Scientist: The target is an NHL repeat containing protein from Adineta steineri, possibly just one domain of it, and the binder is an 83-residue minibinder.

Target sequence: MYIYDGDINRVLQWPEGASQGIVVAGNGVAGTSLNNIDYAYDSKVDSSGSIYVPDFNNGRVLKWTPPSSSGTLVAGQISSSGSNTNQLNQPSHVIFDSAGNIYVCDYGNHRIQRWLNGSSMGSTIIGTGTLGLGSNQLNHPYGIAFDLFNNLYVADSDNGRIQRFNLTHA

Starting binder: SELKRLVYKNFEKKLKILLATVAKMLKRHIDDVDDDDDDDDDDAEEELKEGLEAALVFLEHIIEEFLEKLTYAVKNEELAARQ

What is the site like?

Colleague: It is mostly strands and loops. Two binder helices lie across it, from the target's M1 and I3, past Y41 and D42, to the stretch from Y142 to I162. Every structure and outcome here is computed, and none has experimental support.

Scientist: What does E2A/R28M, in the first helix, do?

Colleague: Predicted affinity is about the same. A2 removes a like charge near target D5, while M28 trades a hydrogen bond to the target's N159 backbone for contact with G160. Gains and losses may cancel, and neither substitution is kept.

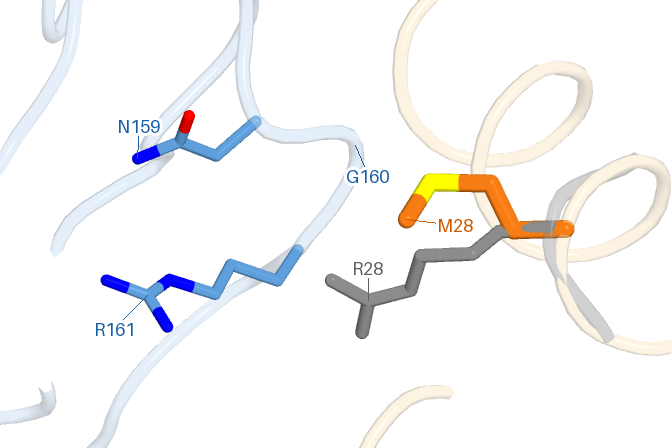
R28M near target N159, G160 and R161, with the old side chain gray, the new one orange and target residues blue. Throughout, dashed lines are the polar contacts of just the one model drawn; the discussion ignores those that don't recur across predictions.

Scientist: And A54N/F58Y, in the second helix?

Colleague: Predicted affinity increases. N54 keeps alanine's contacts with target Y153 and I162 and adds a hydrogen bond to the I162 backbone. Y58 still lies against the target's G143 to A145, though it touches fewer residues than phenylalanine did. The new bond may help by pairing an exposed backbone group, but the substitutions arrive together, so neither gets sole credit. This mutant becomes the parent sequence.

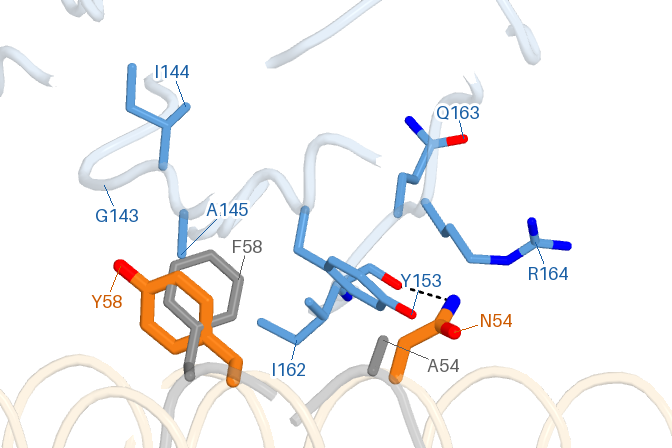
F58Y and A54N beside target G143 to A145, Y153 and I162.

Scientist: What about E12A/A55V?

Colleague: There is little change in predicted affinity. Binder position 12 has no lasting contact either way. V55 rests against target I162, which alanine only grazed, but that apparently adds too little. The parent sequence stays.

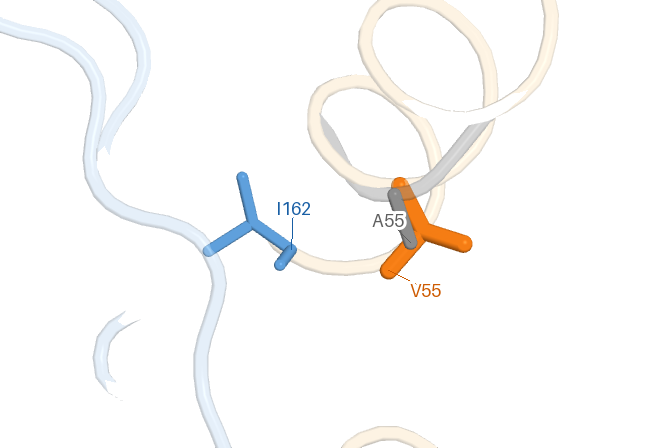
A55V beside target I162.

Scientist: How does T21I/D36S/H61F/A80V fare?

Colleague: Predicted affinity is higher. I21 keeps threonine's contacts with target S157 and G160 to I162, and also reaches A155. F61 extends from histidine's contact with target A145 to F146, D147 and Y153. V80 settles against target G17 and S19, while binder position 36, in a loop, stays off the interface. Burying more nonpolar surface is a plausible cause, though no substitution is isolated. All four enter the parent sequence.

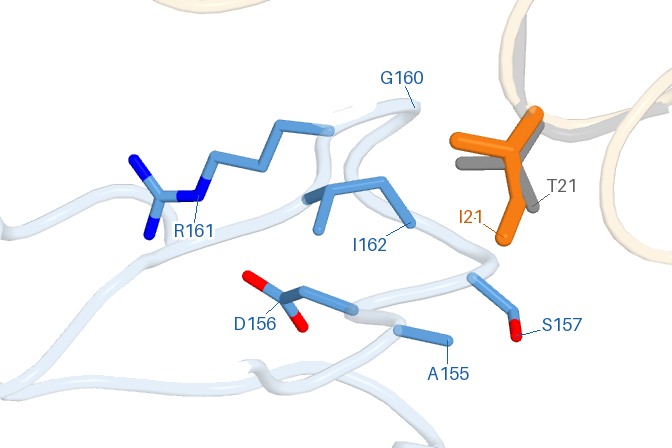
T21I among target A155, S157 and G160 to I162.

Scientist: What happens with Y8E/R28K/D38G/E78K?

Colleague: Predicted affinity holds steady. Binder positions 8, 38 and 78 have no stable target contact before or after. K28 loses arginine's hydrogen bonds to the target backbone at N159 and G160, which suggests they are dispensable. Nothing is carried forward.

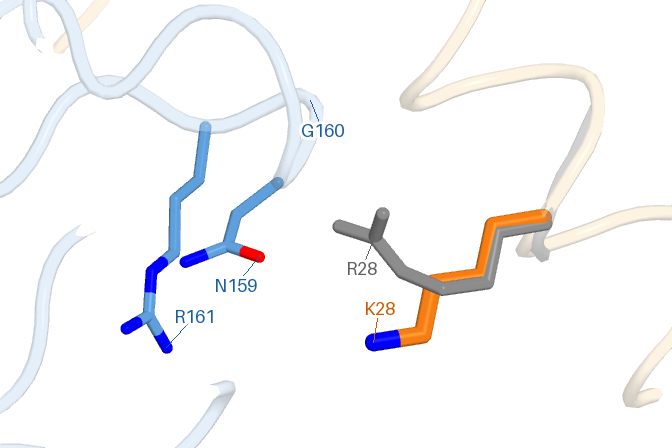
R28K near target N159, G160 and R161.

Scientist: And L6A/K69R?

Colleague: It leaves predicted affinity roughly unchanged. The smaller A6 still touches target I3 but no longer D5. R69 stays against target M1 and adds a salt bridge to D42, while the binder's L3 and V7 lose contact with target I3. These shifts may offset each other, and the parent sequence stands.

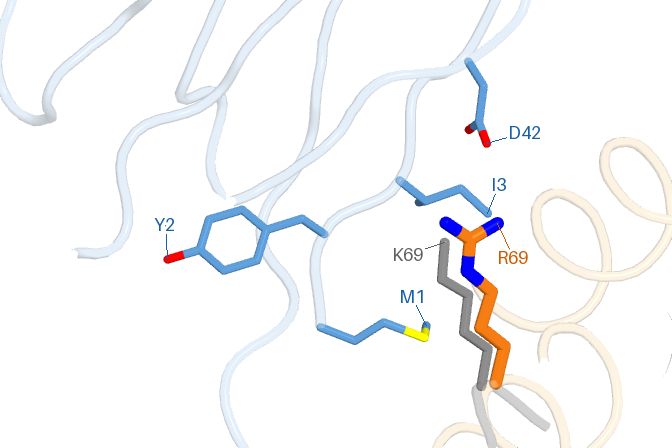
K69R with target M1, Y2, I3 and D42.

Scientist: What about K75L/Q83K, toward the binder's C-terminus?

Colleague: Predicted affinity is similar, so neither is adopted. L75 gives up the salt bridge to target E16, and K83 loses glutamine's hydrogen bond to the target's G17 backbone. Polar contacts at an edge compete with water, which may explain the small effect.

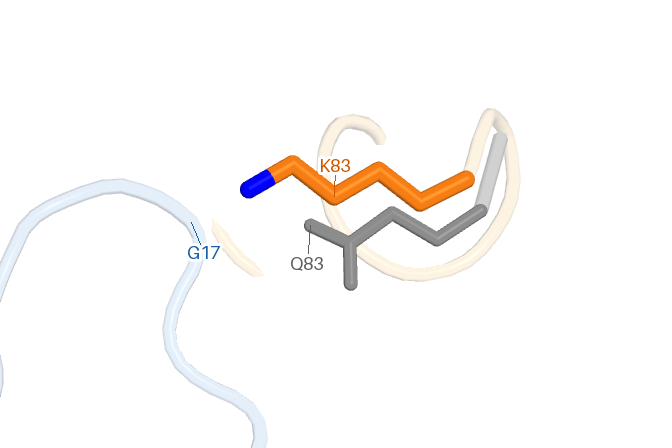
Q83K near target G17.

Scientist: How does K14L/I21L/F61Y/Y72F compare?

Colleague: Predicted affinity decreases, so it is dropped. L14 loses the salt bridge to target D42 and touches Y142 instead. Y61 hydrogen-bonds to target K44 but leaves F146, D147 and Y153. F72, lacking the hydroxyl, loses hydrogen bonds to the target backbone at M1, W14 and E16. Any of these could contribute, whereas L21 touches the same residues as isoleucine.

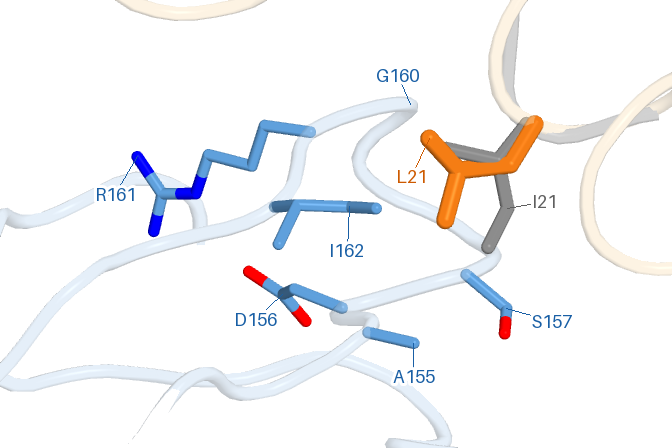
I21L among target A155, S157 and G160 to I162.

Scientist: And I21S/N54S/K69Y/N76S?

Colleague: Predicted affinity is lower than for the parent sequence, which stays. S21 reaches only target G160. S54 loses the hydrogen bond to the target's I162 backbone, and S76 the one to A18. Y69 gains contact with target I3 and a bond to the Y2 backbone, but the short serines probably give up more than that returns.

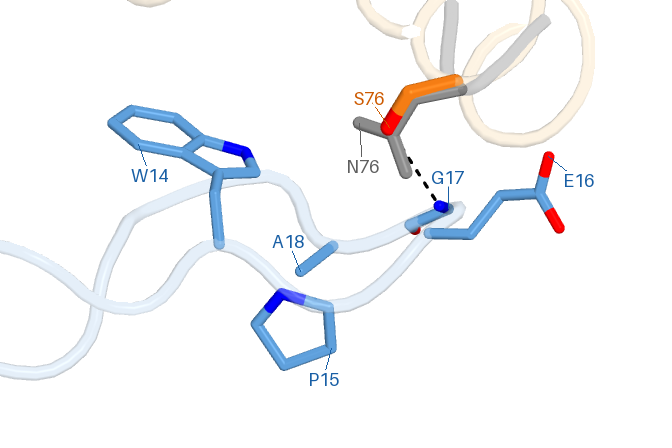
N76S beside the target's W14 to A18.

Scientist: What does A55Y/V80Q do?

Colleague: Predicted affinity hardly moves. Y55 leans on target I162, while the binder's L18 loses its contact there. Q80 trades contact with target G17 for a hydrogen bond to the A18 backbone, still touching S19. Both positions seem tolerant, and neither substitution is kept.

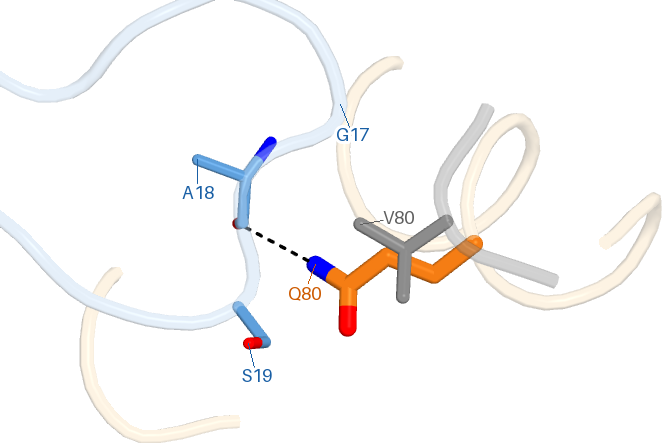
V80Q beside target G17, A18 and S19.

Scientist: What about V7A/A55R/Y58R/L79F?

Colleague: Predicted affinity is far lower, and the mutant is discarded. It has no reliable modelled placement, so new contacts cannot be read. In the parent sequence, V7 touches target I3, L79 touches E16 and G17, and A55 and Y58 face I162. Two arginines beside that nonpolar side chain could be costly to bury, but this is conjecture.

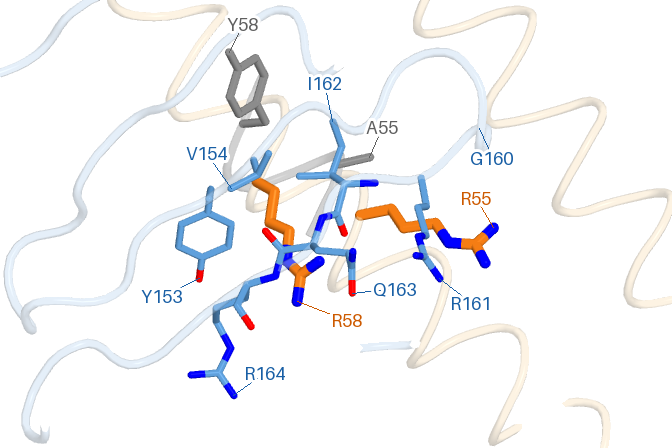
Y58R and A55R, laid onto the parent sequence's pose, near target Y153, V154 and G160 to R164.

Scientist: How about I17S/M25H/F61S/E65Y?

Colleague: Predicted affinity decreases, and the parent sequence remains. S17 replaces isoleucine's nonpolar contact with target Y41 by a hydrogen bond, and H25 bonds to the target's G160 backbone, where methionine simply rested. S61 only brushes target A145, and Y65 loses the salt bridge to target K44. The new bonds apparently cannot make up for the losses.

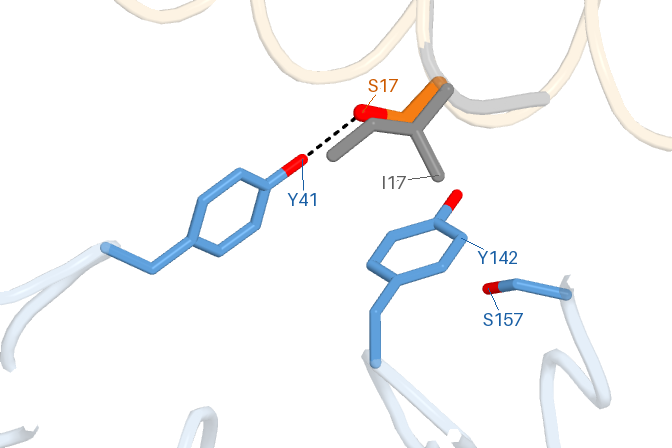
I17S with target Y41, Y142 and S157.

Scientist: And I21N/K24Q/F61Y/K75R?

Colleague: This mutant's predicted affinity is lower, so it is set aside. Of isoleucine's target partners, N21 retains only I162. Q24 loses the salt bridge to target D158, and Y61 again bonds to target K44 at the expense of F146, D147 and Y153. R75 preserves the bridge to target E16, so the other substitutions are likelier causes.

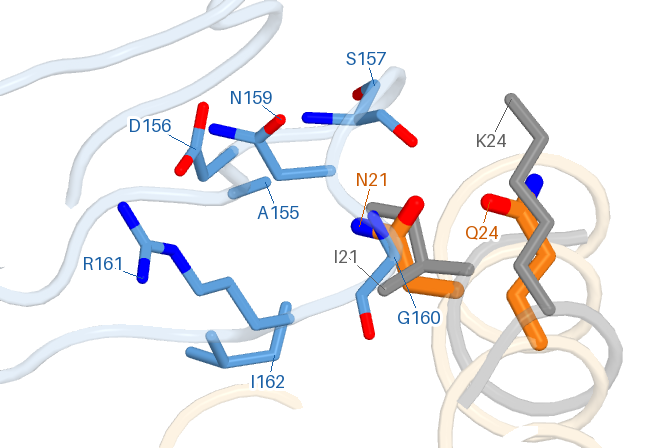
I21N and K24Q near target A155 to S157 and N159 to I162.

Scientist: What comes of I21F/N54V/F61N/E68K?

Colleague: A large decrease in predicted affinity, so none is kept. N61 loses all lasting contact with the target, and V54 cannot make asparagine's hydrogen bond to the target's I162 backbone. Binder position 68 remains off the interface. F21 touches the same residues as isoleucine, so the contacts do not show whether its bulk adds to the penalty.

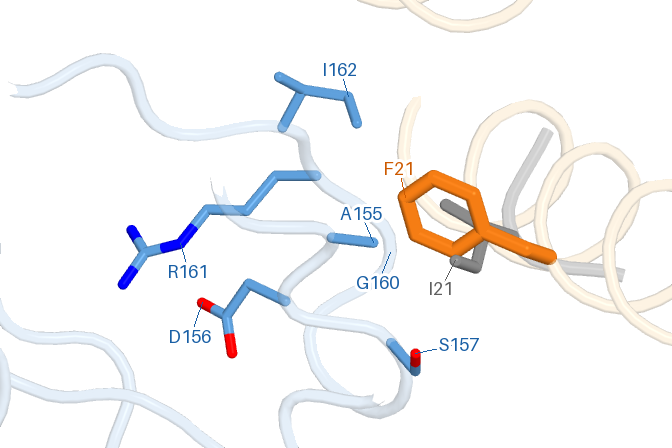
I21F among target A155, S157 and G160 to I162.

Scientist: What about Y58H/K69A?

Colleague: Predicted affinity is lower, and the parent sequence is retained. There, Y58 touches target G143, A155 and I162 and hydrogen-bonds to the I144 backbone, whereas H58 keeps only I162. A69 all but loses target M1. The smaller, more polar ring probably fills its space less well, though the alanine may share responsibility.

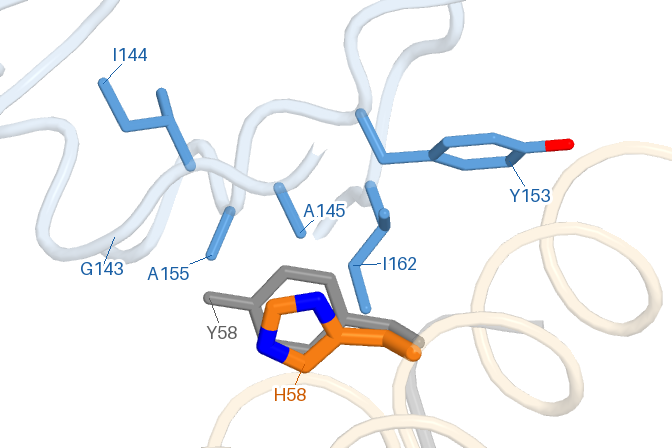
Y58H with target G143 to A145, Y153, A155 and I162.

Scientist: And L3Y/I21Y/M25V/F61L?

Colleague: Predicted affinity decreases sharply, and the mutant is left behind. Y3 keeps leucine's contacts with target M1, I3 and W14. Y21 hydrogen-bonds to target S157 but leaves G160 and R161, V25 scarcely reaches G160, and L61 touches only target D147. A poorer fit in both helices could explain the drop.

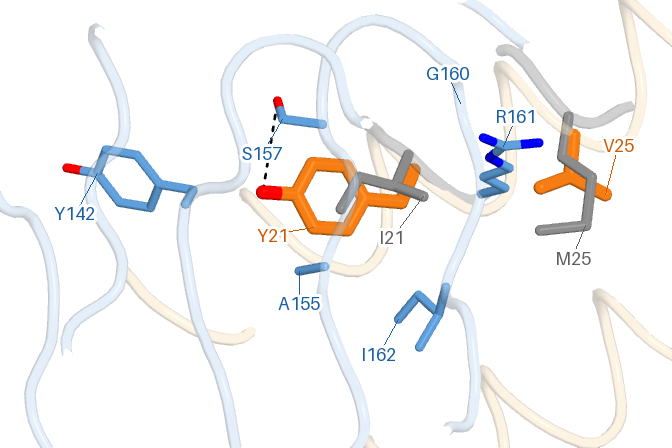
I21Y and M25V near target Y142, A155, S157 and G160 to I162.

Scientist: How does R5S/N10H fare?

Colleague: Predicted affinity is essentially unchanged, so neither is adopted. S5 loses the salt bridge to target D7. H10 exchanges a hydrogen bond to the target's Y4 backbone for one to D42, and also touches I3. This end of the first helix seems able to rearrange its polar contacts at little cost.

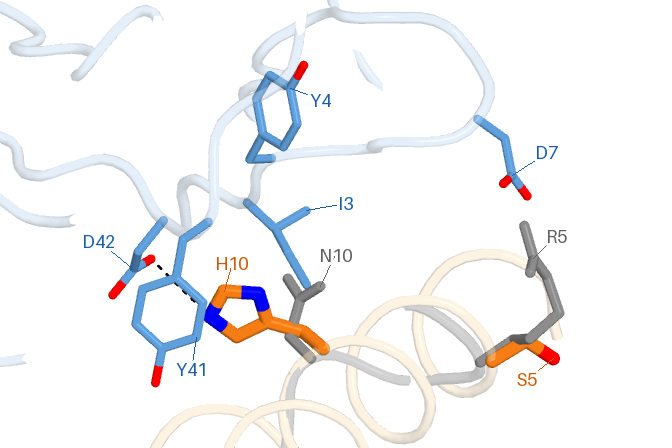
N10H and R5S near target I3, Y4, D7, Y41 and D42.

Scientist: Which design comes out best overall?

Colleague: The one carrying T21I/D36S/A54N/F58Y/H61F/A80V. Its modelled interface is confident, and its predicted affinity is higher than the starting binder's.

Final binder: SELKRLVYKNFEKKLKILLAIVAKMLKRHIDDVDDSDDDDDDDAEEELKEGLENALVYLEFIIEEFLEKLTYAVKNEELVARQ

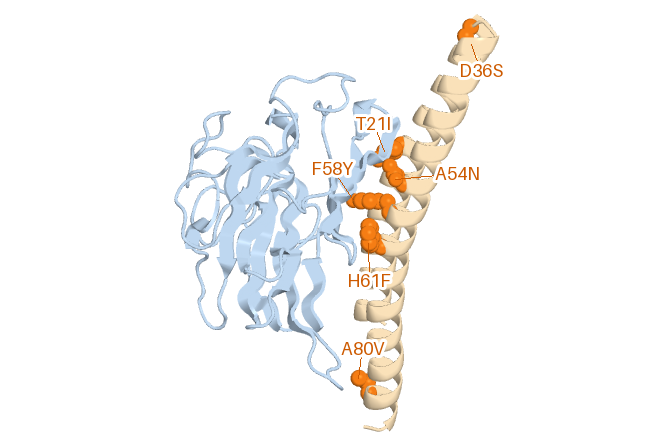
The final complex, with the target pale blue, the binder pale orange and side chains that differ from the start as orange spheres.

Scientist: So what does this target want from a binder?

Colleague: The predictions favor close nonpolar contact with the target's strands around A145, Y153, A155 and I162. On the binder, that means isoleucine at 21, phenylalanine at 61 and a large aromatic ring at 58, with tyrosine there and asparagine at 54 also bonding to the target backbone. Every mutant that replaces I21, Y58 or F61 in the final design has lower predicted affinity, although each carries other substitutions too.

More tentatively, the predictions favor keeping the binder's I17 against target Y41 and Y142, its K14 and K24 paired with target D42 and D158, and its Y72 hydroxyl bonded to the target backbone. Binder positions 5, 28, 75 and 83 look forgiving. What to avoid is small or strongly polar side chains at 21, 58 and 61, aromatic bulk at 21, and trading broad nonpolar contact for an extra hydrogen bond.